The target was a cupin domain protein from Negativicutes.

Target sequence: MLEPIIRKNAFGGKGEVTLRPLLTDEQKNEKIQMYAEVTIPEGASLGIHWHRGNAESYYILAGTGLYTDDGKTYEVHASDTTYCADGHCHGLENTGDGDLKFMALIIPS

Starting antibody Fv: VH: QVQLVQSGAEVKKPGSSVKVSCKASGGFSIDDGIHWVRQAPGQGLEWIGRILPANDDTNYNQKFKGRATITADKSTSTAYMELSSLRSEDTAVYYCARKLGIGGRLFYYWGQGTLVTVSS VL: QIQLTQSPSSLSASVGDRVTITCSASSSVYNIYWYQQKPGKAPKAWIYFTDNLLSGVPSRFSGSGSGTDYTLTISSLQPEDFATYYCQQGQGKVRTFGGGTKVEIK

Predicted complex (target, then binder):
Amino acid sequence: MLEPIIRKNAFGGKGEVTLRPLLTDEQKNEKIQMYAEVTIPEGASLGIHWHRGNAESYYILAGTGLYTDDGKTYEVHASDTTYCADGHCHGLENTGDGDLKFMALIIPS
Amino acid sequence: QVQLVQSGAEVKKPGSSVKVSCKASGGFSIDDGIHWVRQAPGQGLEWIGRILPANDDTNYNQKFKGRATITADKSTSTAYMELSSLRSEDTAVYYCARKLGIGGRLFYYWGQGTLVTVSS
Amino acid sequence: QIQLTQSPSSLSASVGDRVTITCSASSSVYNIYWYQQKPGKAPKAWIYFTDNLLSGVPSRFSGSGSGTDYTLTISSLQPEDFATYYCQQGQGKVRTFGGGTKVEIK
Repeated sequence: MLEPIIRKNAFGGKGEVTLRPLLTDEQKNEKIQMYAEVTIPEGASLGIHWHRGNAESYYILAGTGLYTDDGKTYEVHASDTTYCADGHCHGLENTGDGDLKFMALIIPS
Repeated sequence: QVQLVQSGAEVKKPGSSVKVSCKASGGFSIDDGIHWVRQAPGQGLEWIGRILPANDDTNYNQKFKGRATITADKSTSTAYMELSSLRSEDTAVYYCARKLGIGGRLFYYWGQGTLVTVSS
Repeated sequence: QIQLTQSPSSLSASVGDRVTITCSASSSVYNIYWYQQKPGKAPKAWIYFTDNLLSGVPSRFSGSGSGTDYTLTISSLQPEDFATYYCQQGQGKVRTFGGGTKVEIK
């Protein structure tokens, strides 16, 4: 089991976000930059950030969030998928009651 | 359709406790908690706390920590807010409220309110 | 905890007037929510995510703002708009409300 990573004010967001890496460096084999379960506590957020040299997808496991996609926003719920391509930006705010949990996958370009 | 139906008005002495109920006629939401908000006469709205009935997770306004206890009974779809060590400034209408499944943190559903009067 | 200060606390206006209500946060927030409340009734959801009107809210209402400074505007006040308006934020685990703005007939 890999140790969780706590990010305070990630990308200019609010509060503390927890990442639980799911793959070892060997398993990522330079083809996966990150595959983690992410928890955004109630009222916390990942700030808007750009992807340079990679792309990122979220798959929402539980809770409700407000997702920002190049300045356009929409709500996400369990089973929703997002994709931020190389050269674009996104962010995610927990707008629900309780934790917002999702899988995050970052792939190099 | 969701309706939040609260228990009736109460008159209490200082130092006692009150327990207000809130029945969710359409059942509890898996994802949305039951929140409690009060309004003293002629005053504004004040958030007390909330419970997420699915896992009994609670959060409280620091002002009420130690005096307020929020619980839920899933079998009856009823939430409760108990406030102890009552003082005259606790005289207020107490509302339960719930968000719509979308719209962020907006309280869309509100109970009718329960007047609690604290007097000697 | 983020405090919300509404201005003015009350105002008198005539039907047809443009009314602006401000809500200032003690630190930056992502969004503000608004409620309308009439005497003897529970608050009624009005605006979410700063500028999105609930279904049934007349288009004369609008919300705007960012960071610490937010407004609710009524472009042409109607008789049914006389009420108290509250702003609310929910950033973090604690929700807070503004003190309210009572809009009265002149």

Every structure and effect described here was computed, and none was measured.

## Variant 1

The replacements were G to Q at position H:104 and R to Y at position L:95 (H: and L: mark the binder's sequentially numbered heavy and light chains; target residues have no prefix). The glycine backbone had hydrogen-bonded to E75, and the arginine had formed salt bridges with E42 and D97. The predicted verdict was a greatly impaired binder. No reliable pose emerged; lost charge pairing or a crowded loop may have been responsible.

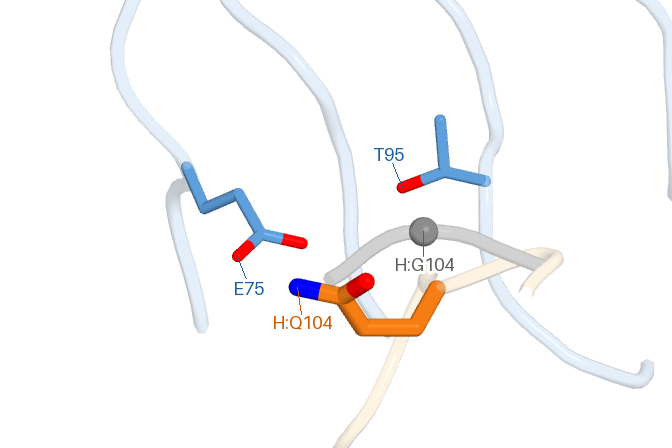
G to Q at H:104, overlaid on the parent pose near E75 and T95, with the old side chain gray, the new orange and target residues blue. These views use one predicted model apiece and draw its polar contacts as dashes; the description keeps to bonds found in a majority of the models.

## Variant 2

R to I at position H:105 accompanied F to Y at position L:49. The arginine had contacted E42, T95 and the G96 backbone, while the phenylalanine lay against L66 and E75. Predicted binding was about level with the parent sequence, which was retained. Isoleucine met T95 through packing and a backbone hydrogen bond. Tyrosine kept the ring contacts and hydrogen-bonded to E75 and T95, and H:L52 settled against D97. These gains may have offset the lost E42 salt bridge.

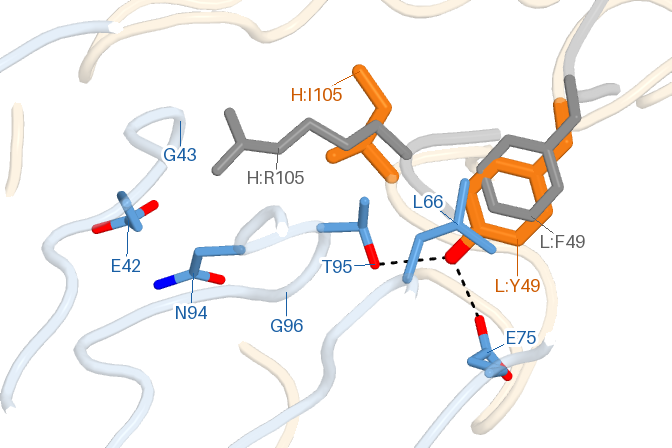
F to Y at L:49 and R to I at H:105, with E42, L66, E75 and T95.

## Variant 3

G to N at position H:104 and F to M at position L:49 altered two partners of E75, the second also touching L66. Together they seemed to strongly disfavor complex formation in the model. The binder could not be placed with confidence, perhaps because it needed glycine's flexibility, the flat ring, or both.

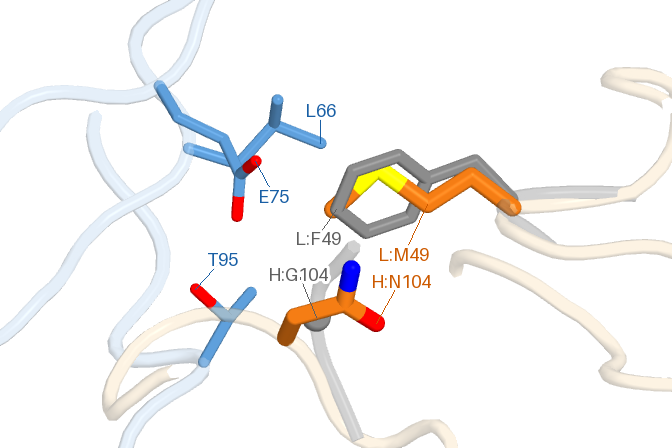
F to M at L:49 and G to N at H:104, overlaid on the parent pose near L66 and E75.

## Variant 4

F to N at position L:49 removed the ring beside L66 and E75, and R to Y at position L:95 removed the charge facing E42 and D97. Predicted recognition was far poorer than with the parent sequence. The pose was uncertain, and either loss could have been the cause.

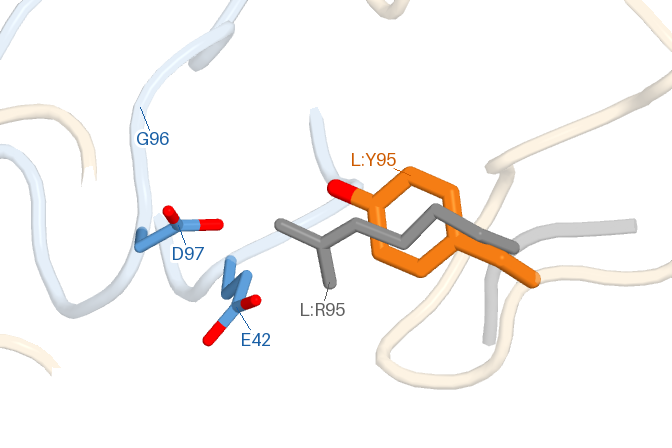
R to Y at L:95, with E42, G96 and D97.

## Variant 5

R to L at position H:105 and R to Q at position L:95 neutralized two partners of E42, the latter also paired with D97. The computed verdict was a much weaker binder, without a dependable pose. Since H:105 had tolerated isoleucine in variant 2, L:95 was the likelier cause.

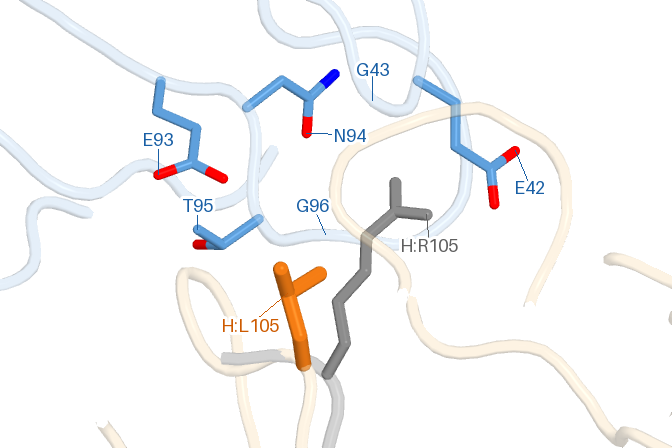
R to L at H:105, overlaid on the parent pose near E42, T95 and G96.

## Variant 6

G to P at position L:90 changed a residue that only grazed G43. Predicted binding fell sharply, and no clear pose remained. Proline restricts backbone angles, so it may have distorted the loop carrying L:G92 and L:R95.

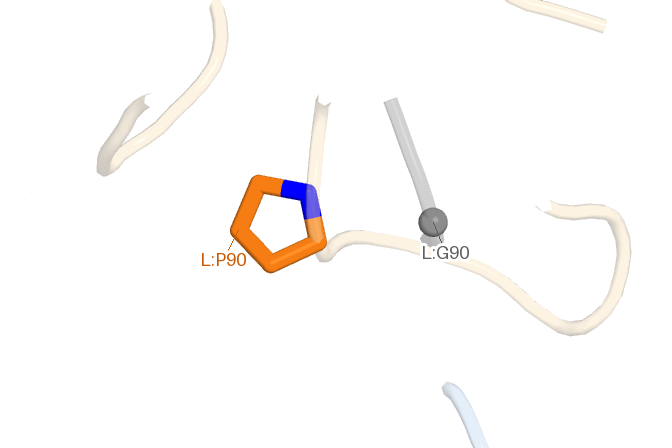
G to P at L:90, with no target residue near enough to draw.

## Variant 7

G to L at position H:101 came with R to I at position H:105. The glycine backbone had bonded to H77, and the arginine had reached E42, T95 and G96. The pair appeared to weigh heavily against complex formation, leaving the modelled pose unresolved. Leucine may have crowded the loop, or isoleucine may have needed the tyrosine that accompanied it earlier.

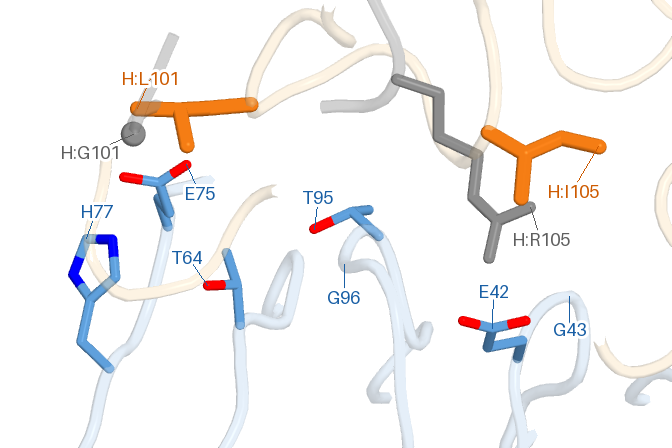
R to I at H:105 and G to L at H:101, with E42, H77 and T95.

## Variant 8

I to H at position H:102 exchanged a side chain resting on E75. Predicted recognition improved, and this variant became the parent sequence. Histidine only brushed E75 and H77, while H:L52 gained packing against D97. A polar ring may have suited the acidic surroundings, although such light contacts did not fully explain the gain.

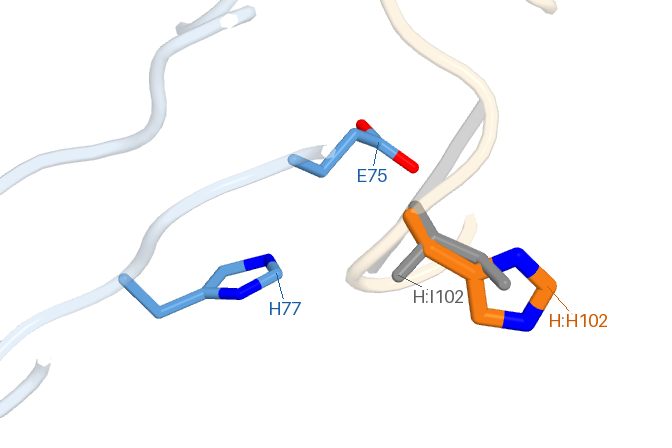
I to H at H:102, with E75 and H77.

## Variant 9

K to H at position H:99 was paired with G to R at position L:92. The lysine had lightly touched T95 and D97; the glycine had shared a backbone hydrogen bond with G43. The prediction was a severely impaired binder with no settled pose. Arginine may have blocked the close backbone approach, or lysine's charge may have mattered near D97.

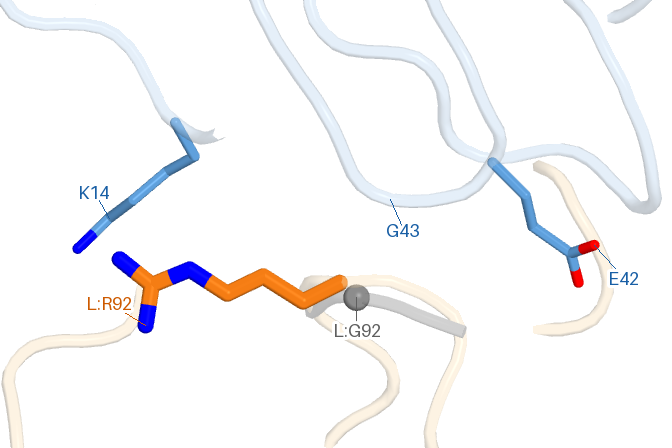
G to R at L:92, overlaid on the parent pose near K14, E42 and G43.

## Variant 10

D to N at position L:51 joined Q to G at position L:91. The aspartate had made no persistent target contact, and the glutamine had skimmed K14, G43 and E93. Computed binding rose, and both replacements entered the parent sequence. Asparagine also lacked a stable contact, glycine just reached G43, and H:R105 lost a hydrogen bond to the N94 backbone. The contacts offered no explanation, though removing negative charge near an acidic surface may have helped.

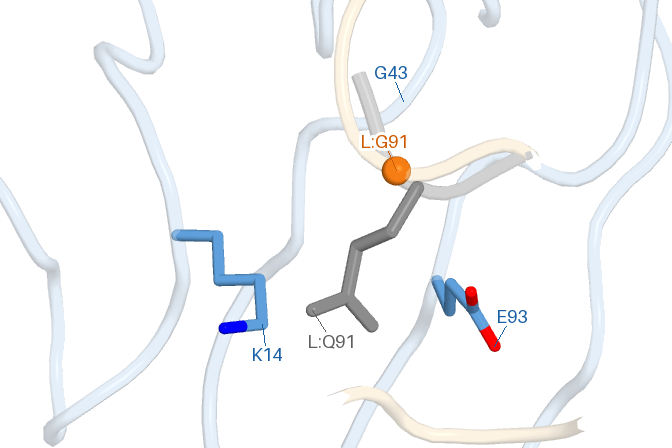
Q to G at L:91, with K14, G43 and E93.

## Variant 11

L to W at position H:52 enlarged a side chain lying against D97. Relative to the parent sequence, this was predicted to strongly disfavor the complex. No trustworthy pose was found, possibly because tryptophan was too large for the space.

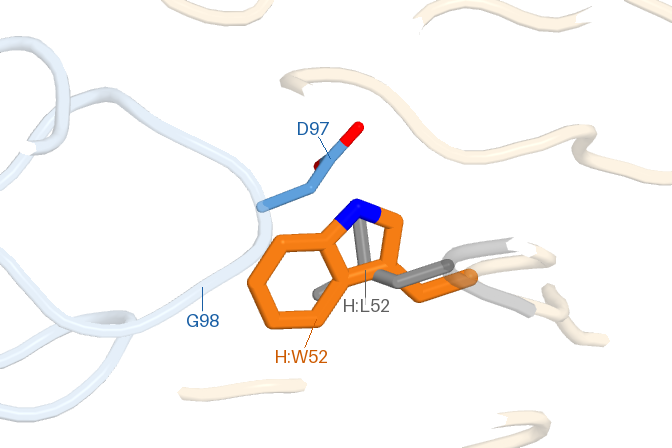
L to W at H:52, with D97 and G98.

## Variant 12

R to N at position H:50 replaced a salt-bridge partner of E42. Modelled recognition was far poorer, with no convincing pose. Short, neutral asparagine presumably lacked both the reach and the charge to engage that carboxylate.

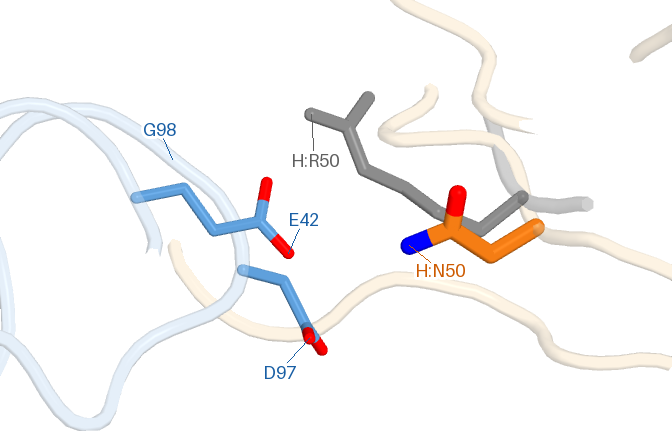
R to N at H:50, with E42, D97 and G98.

## Variant 13

G to I at position H:101 and R to Y at position L:95 changed the glycine bonded to H77 and the arginine bridging E42 and D97. The predicted verdict was a far weaker binder of uncertain placement. Every variant lacking L:R95 had fared similarly, which suggested its importance, although it was never replaced alone.

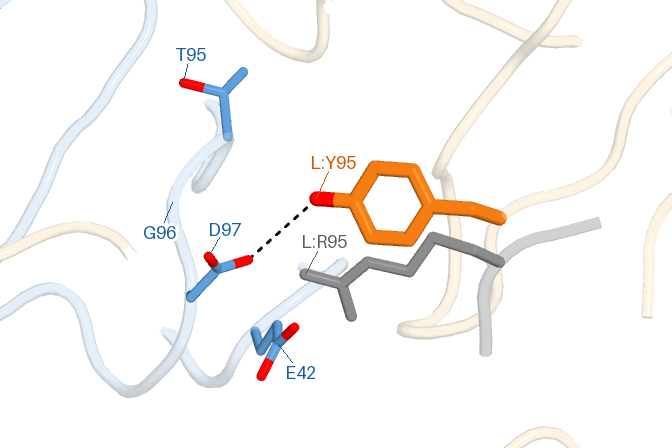
R to Y at L:95, with E42, T95 and D97.

## Variant 14

H to I at position H:102 was combined with N to R at position L:52. The histidine had grazed E75 and H77, while the asparagine had no consistent target partner. Predicted binding dropped below that of the parent sequence. Isoleucine kept the faint contacts, and arginine hydrogen-bonded to T73. Undoing the replacement from variant 8 plausibly contributed to the decline.

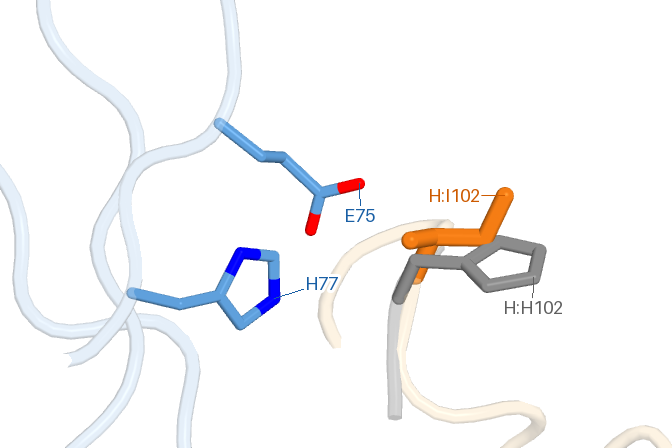
H to I at H:102, with E75 and H77.

## Variant 15

R to H at position H:50 and V to W at position L:29 altered a salt-bridge partner of E42 and a marginal neighbor of K14, respectively. In the model, they seemed to disfavor complex formation. Histidine hydrogen-bonded to E42 and the D97 backbone and packed against D97, while tryptophan leaned on K14. These contacts apparently did not make up for losing the salt bridge, the H:L52 packing against D97 and the L:G92 bond to G43.

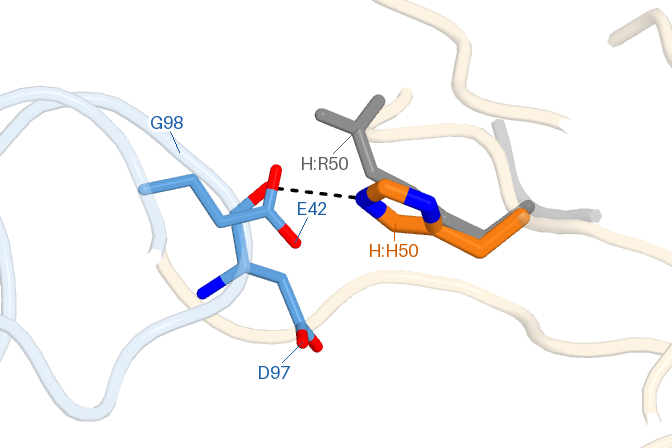
R to H at H:50, with E42, D97 and G98.

## Variant 16

H to L at position H:102 accompanied G to R at position H:103. The histidine had brushed E75 and H77, and the glycine backbone had bonded to E75. Predicted recognition improved over the parent sequence, and both replacements were kept. Leucine nestled against T64, E75 and H77, and arginine preserved the backbone bond, although H:G101 lost its bond to H77. Fuller packing, positive charge near E75, or both may have helped.

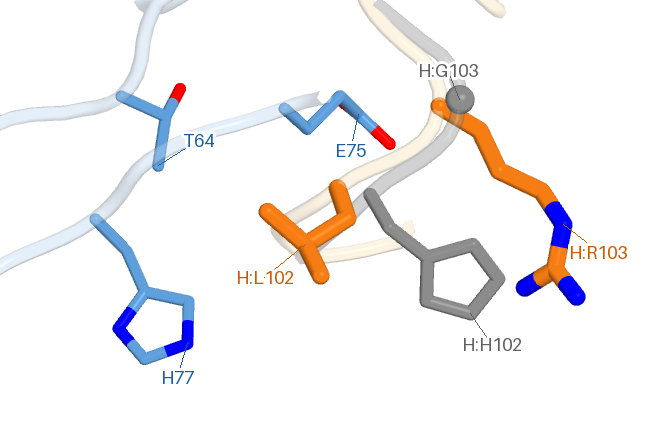
H to L at H:102 and G to R at H:103, with T64, E75 and H77.

## What the predictions favored

Variant 16 was the best design, predicted to be far better than the start. It carried H:L102, H:R103, L:N51 and L:G91.

Final sequence: VH: QVQLVQSGAEVKKPGSSVKVSCKASGGFSIDDGIHWVRQAPGQGLEWIGRILPANDDTNYNQKFKGRATITADKSTSTAYMELSSLRSEDTAVYYCARKLGLRGRLFYYWGQGTLVTVSS VL: QIQLTQSPSSLSASVGDRVTITCSASSSVYNIYWYQQKPGKAPKAWIYFTNNLLSGVPSRFSGSGSGTDYTLTISSLQPEDFATYYCQQGGGKVRTFGGGTKVEIK

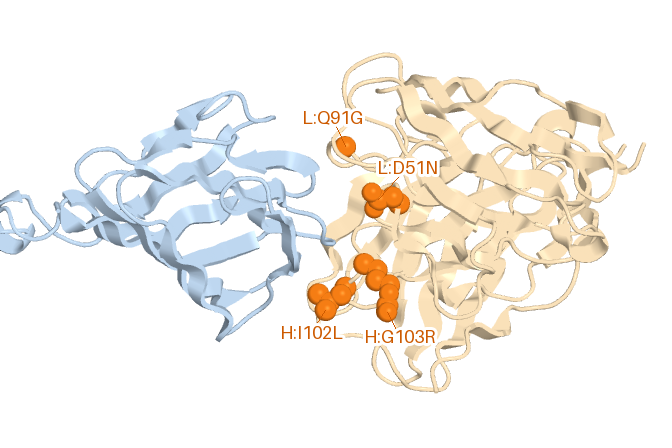
The final complex, with the target pale blue, the binder pale orange and side chains differing from the start as orange spheres.

The predictions favored arginines at H:50 and L:95 facing the acidic E42 and D97 patch, supported by hydrogen bonds from H:G33, H:H35 and H:N59. Around E75, they favored backbone bonds from H:103 and H:104, leucine at H:102 together with arginine at H:103, and an aromatic ring at L:49. Another ring, L:Y30, covered K14, S45 and E93 but was never varied.

They disfavored proline at L:90, tryptophan at H:52 and shorter, neutral residues at H:50. Glycine also appeared safest at H:101, H:104 and L:92, although that evidence, like the evidence for L:R95, came only from paired replacements.